# Side-chain replacements in a minibinder against a bacterial TIR-like domain-containing protein

Target, a bacterial TIR-like domain-containing protein: MATRSRVFSSVDYDNDKNYQNLLRAWNKNPEFEFTWNETSPSEAIDSRNADAIKATLSRMINEATHFLCIVGKSTAKSRWVDWEIRKAIELKKKLVGVKIDRDNTTPNALLNAGASWAMSFSQEAILKALKGV

Starting binder: QRVSVYGLDEDFVEALARDDPDARAVLEAYRRAKAEGQADNFHFGPESTPAQQGALIQLLKKQLDQ

All structures and binding effects described here are computed predictions, not experimental measurements.

## R2Y + V5L + Y6N + D22W

With the starting binder as the template, R2Y + V5L + Y6N + D22W is computed to be unfavorable. In the template, binder Y6 lies against target A44 and D46 and pairs its backbone with target I45 and S47, while binder D22 forms a salt bridge with target K17. The variant cannot be placed reliably, so the cause is unresolved.

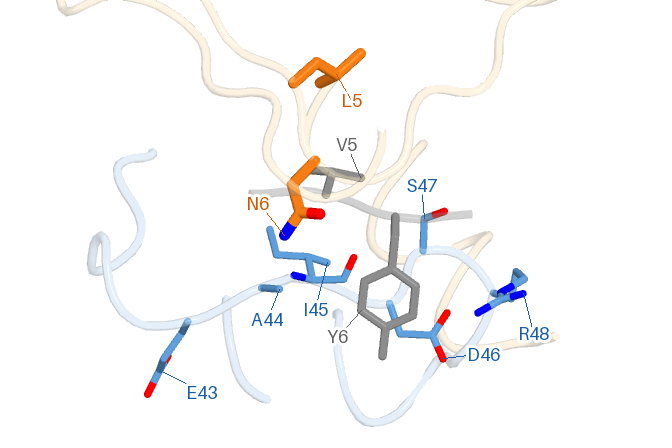
Y6N and V5L overlaid on the template's pose near target A44 to S47, with old side chains gray, new ones orange and target residues blue. Dashes in these pictures mark polar contacts in a single prediction; the text counts only contacts that most of the models share.

## G7E + Q58I + Q63Y

The predicted effect of G7E + Q58I + Q63Y is strongly negative. The template hydrogen-bonds to target S47 through Q63 and the G7 backbone, and rests Q58 against target Y13. Larger side chains may crowd target S47, but the variant yields no dependable complex to confirm this.

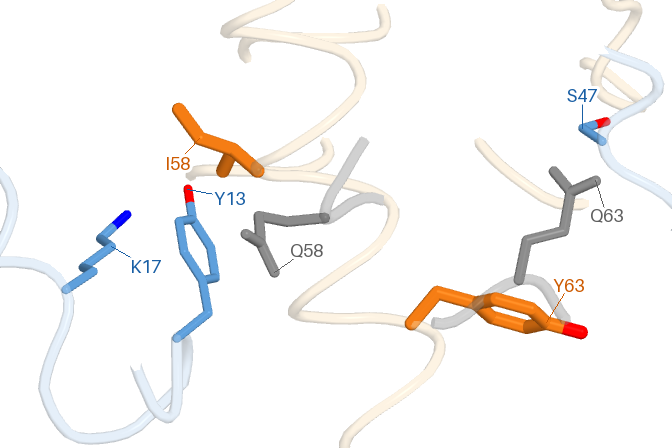
Q63Y and Q58I overlaid on the template's pose, with target Y13, K17 and S47.

## K61I + K62R

K61I + K62R is predicted to be severely damaging. In the binder's third helix, K61 contacts target L57 and W80 and pairs with target E84, while K62 pairs with target D14. Lysine offers both a nonpolar stem and a charged tip, and isoleucine lacks the charge. That loss may matter, although the variant's placement is uncertain.

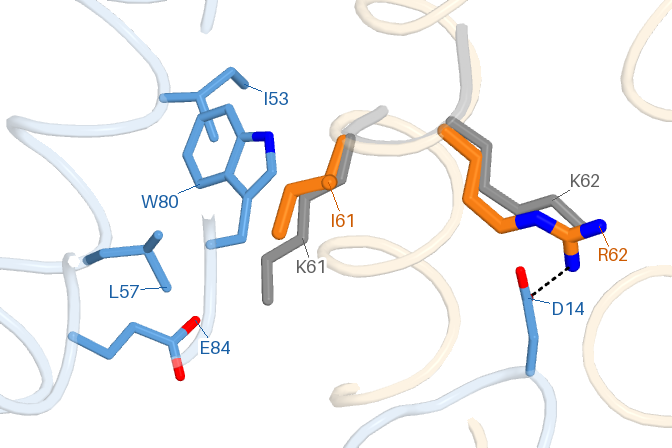
K61I and K62R with target D14, L57, W80 and E84.

## S4V + Q58N

S4V + Q58N is computed to be favorable and becomes the template. Both positions keep their contacts: binder V4 with target A44 and I45, and binder N58 with target Y13. Elsewhere, binder D20 gains contact with target Y13, and binder P50 with target R24. Valine's preference for strands may support the backbone pairing, but neither replacement is tested alone.

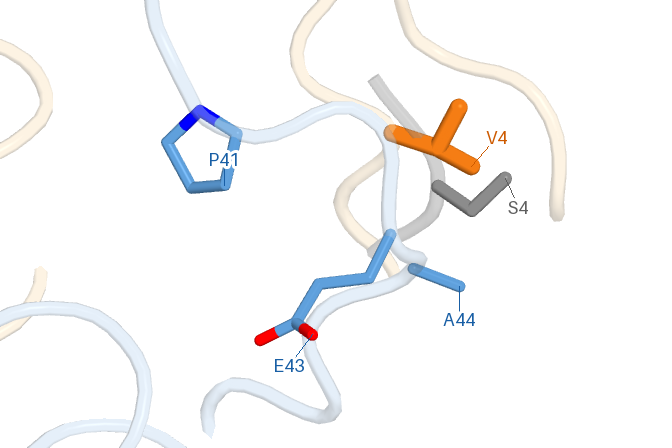
S4V beside target P41, E43 and A44.

## L60E + K61D

By the model, L60E + K61D is far less likely to bind. Binder L60 normally sits against target S47 and I53, where a carboxylate would probably be costly to bury. Binder D61 also reverses the charge that complemented target E84. Both explanations are inferences, as no reliable arrangement emerges.

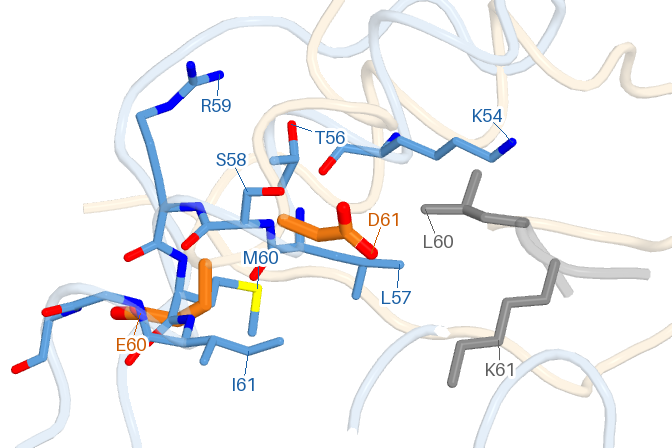
L60E and K61D overlaid on the template's pose, with target residues including L57 and M60.

## D22S + A55H

D22S + A55H is predicted to destabilize the complex. Binder H55 makes fuller contact with target Y13 than alanine does and hydrogen-bonds to target N21 and R24. However, binder S22 gives up the salt bridge to target K17, and binder P50 loses target R24. The new bonds apparently do not offset the costs.

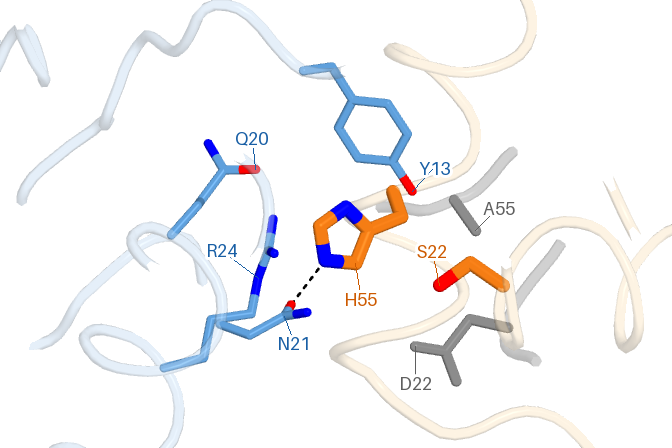
A55H and D22S with target Y13, N21 and R24, the template overlaid on the variant's pose.

## L8Y + A51L

L8Y + A51L is computed to be highly unfavorable. Binder L8 bonds to target S47 through its backbone, and binder A51 only grazes target N21. These sparse contacts do not explain the result, and the variant has no well-defined position on the target.

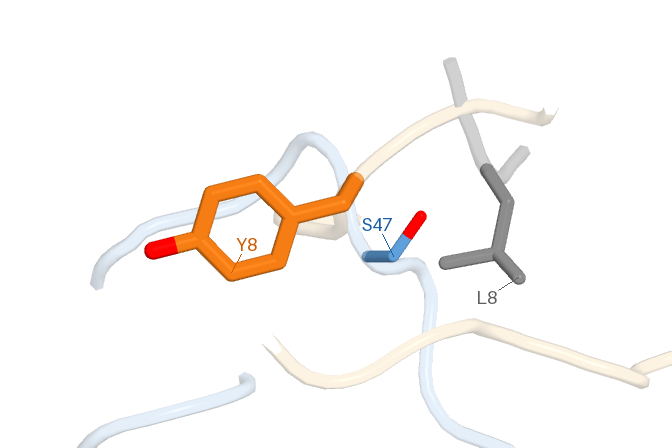
L8Y overlaid on the template's pose beside target S47.

## V3I + L60A + L64I

V3I + L60A + L64I is predicted to be advantageous and is carried forward. Binder I3 settles against target I45, which the shorter valine scarcely reaches. Binder A60 retains target S47 and I53, while binder I64 adds target R48 and N49 to A50, I53 and W80. The binder's backbone pairing also extends to target E43. Together, the reshaped nonpolar side chains may seat strand and helix better.

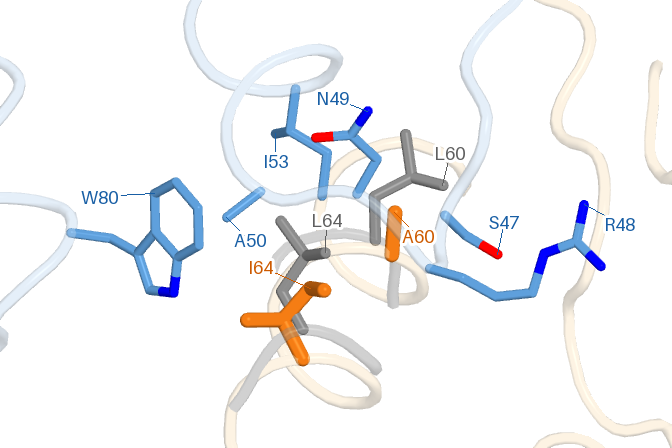
L64I and L60A with target S47, A50, I53 and W80.

## D11R + F12L + L16M + G54F

For D11R + F12L + L16M + G54F the predicted effect is positive, making this the new template. Where glycine only brushes target Y13, binder F54 lies against target F8, Y13 and Q20. Binder M16 also reaches target Y13, whereas binder positions 11 and 12 still make no lasting contact. Covering this aromatic patch plausibly helps, despite loss of the salt bridge from binder D22 to target K17.

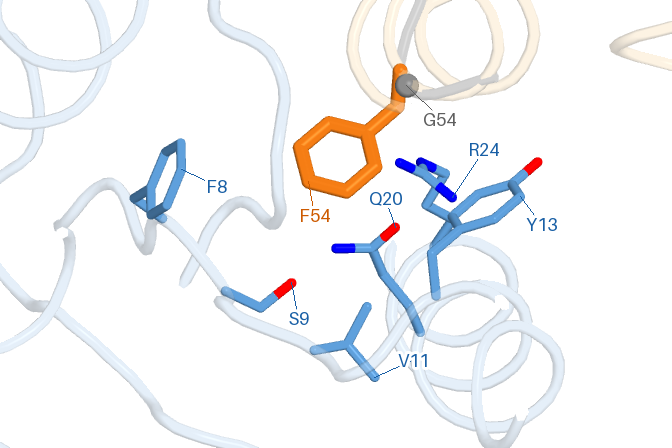
G54F with target F8, Y13 and Q20.

## V5A + A51I + Q53H + F54N

V5A + A51I + Q53H + F54N is predicted to destabilize the complex greatly. Binder N54 hydrogen-bonds to target Q20 and meets R24 but abandons F8 and Y13. Binder H53 loses the hydrogen bond to target S40, and binder I51 hardly reaches target R24. Uncovering the aromatic patch is a likely contributor.

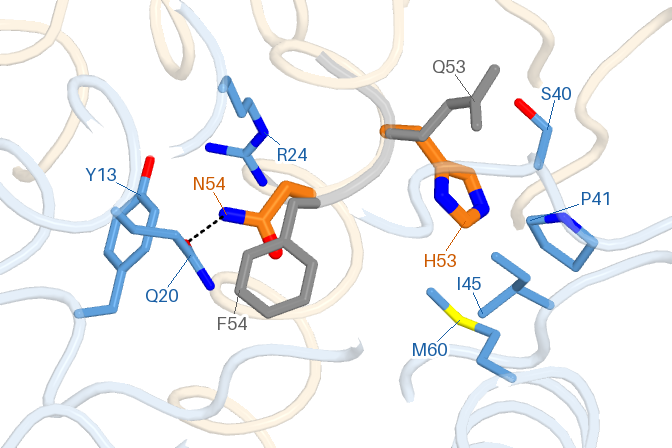
F54N and Q53H with target Y13, Q20, R24 and S40.

## D20N + D40R + I64L + D65E

The variant D20N + D40R + I64L + D65E is less likely to bind, by the model. Binder N20 preserves the aspartate's contacts, and binder R40 makes no steady ones. Binder L64 trades target S47 and I53 for R48 and N49, while binder E65 keeps target W80 but loses the salt bridge to R79. Side-chain shape and length therefore seem to matter at this end of the helix.

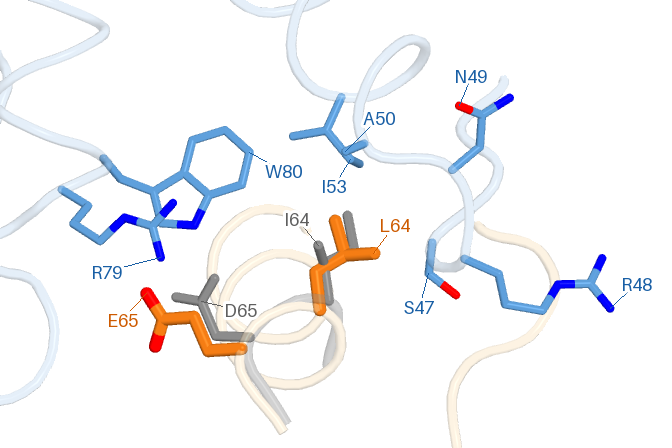
I64L and D65E with target I53, R79 and W80.

## L56A + Q63E + D65G

L56A + Q63E + D65G has a strongly negative predicted effect. The replacements shorten binder L56, which covers target I45, and remove the binder carboxylate that engages target R79 and W80. Either loss could contribute, though the modelled complex is too uncertain to interpret.

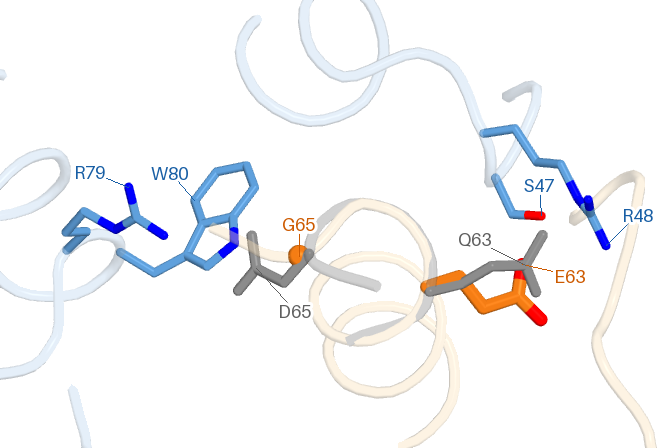
D65G and Q63E with target S47, R48, R79 and W80.

## Q1E + D20S + A55Y

Q1E + D20S + A55Y is predicted to be very damaging. Binder S20, perhaps too short, loses the hydrogen bond to target Y13 and the contact with K17. Binder E1 gains closer contact with target S40 and P41, but binder Y55 only skims target Y13. Elsewhere, binder L56 and I57 lose target I45 and M60, respectively.

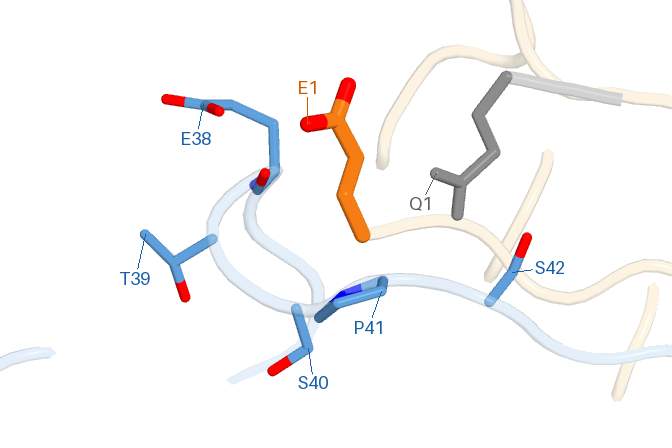
Q1E near target S40 and P41, the template overlaid on the variant's pose.

## V4K + G7W + M16V + A51D

The combination V4K + G7W + M16V + A51D is computed to be markedly unfavorable. Binder D51 gains a salt bridge to target R24, and binder W7 reaches target R48. However, binder M16's contact with target Y13 disappears, as do backbone bonds from binder position 4 to target E43 and from binder Y6 to target I45 and S47. The disrupted strand pairing probably outweighs the gains.

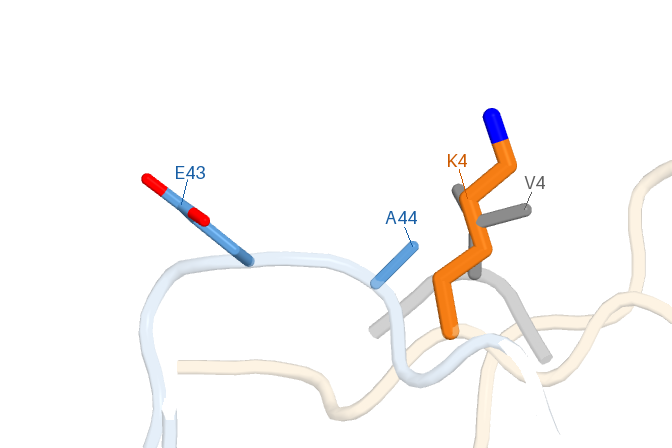
V4K beside target E43 and A44.

## F54A + Q63L

F54A + Q63L is much less likely to bind, by the model. Binder A54 loses target F8 and only grazes Y13 and Q20, while binder position 63 has marginal contact before and after. The missing ring is the more evident explanation, although every variant that replaces binder Q63 also fares badly.

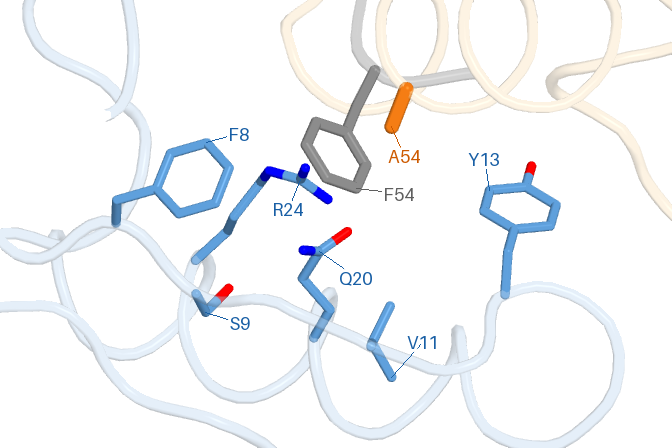
F54A with target F8, Y13, Q20 and R24.

## Y6H + A51I + N58Y + K61R

The predicted effect of Y6H + A51I + N58Y + K61R is sharply negative. In the template, these positions contact target D46, R24, Y13 and E84, respectively, among others. Arginine preserves the charge at binder position 61, but without a trustworthy structure the loss cannot be assigned to any one replacement.

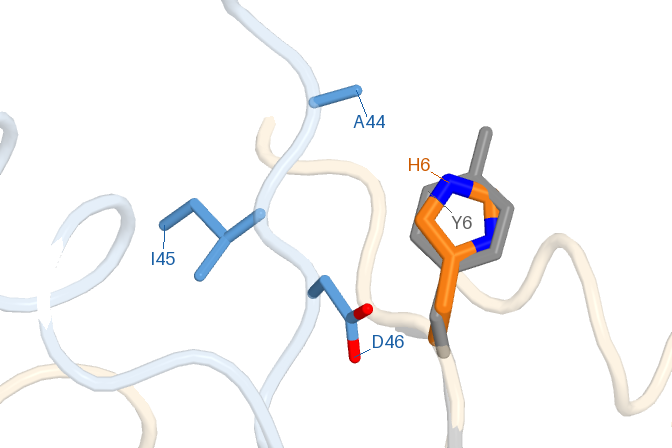
Y6H beside target A44, I45 and D46.

## The resulting design and what the predictions favor

The best design carries S4V + Q58N, V3I + L60A + L64I and D11R + F12L + L16M + G54F. Its interface is confidently modelled, and it is predicted to be far more likely to bind than the starting binder.

Final binder: QRIVVYGLDERLVEAMARDDPDARAVLEAYRRAKAEGQADNFHFGPESTPAQQFALINLAKKQIDQ

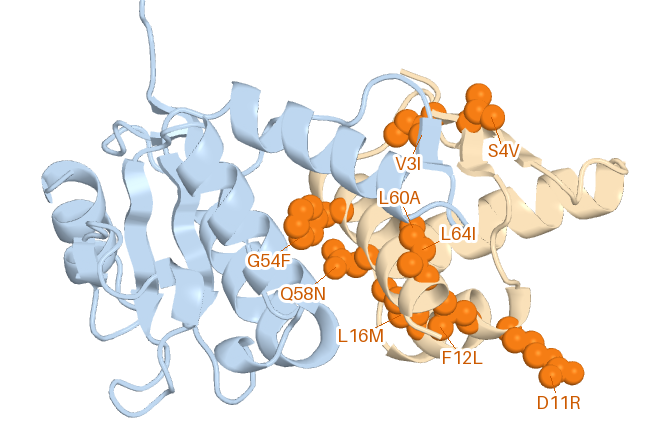
The final complex, with the target pale blue, the binder pale orange and side chains that differ from the start as orange spheres.

The predictions favor a binder strand whose backbone pairs with target E43, I45 and S47. Branched nonpolar residues at binder positions 3 and 4 suit this arrangement, with Y6, G7 and L8 retained. They also favor covering the target's F8 and Y13 patch with an aromatic ring at binder position 54, while binder M16 and a hydrogen-bonding D20 further engage target Y13.

Along the binder's third helix, the preferred residues are nonpolar at 56 and 57, small at 60 and isoleucine at 64, together facing target I45, M60, I53 and W80. Binder K61, K62 and D65 supply charges complementary to target E84, D14 and R79.

Because replacements always come in groups, the cautions are tentative. The predictions argue against acidic residues at binder positions 60 and 61, small or polar ones at 54, larger ones at 7 and 51, and replacing K61, Q63 or D65. Added polar contacts do not appear to compensate for lost backbone pairing or aromatic coverage.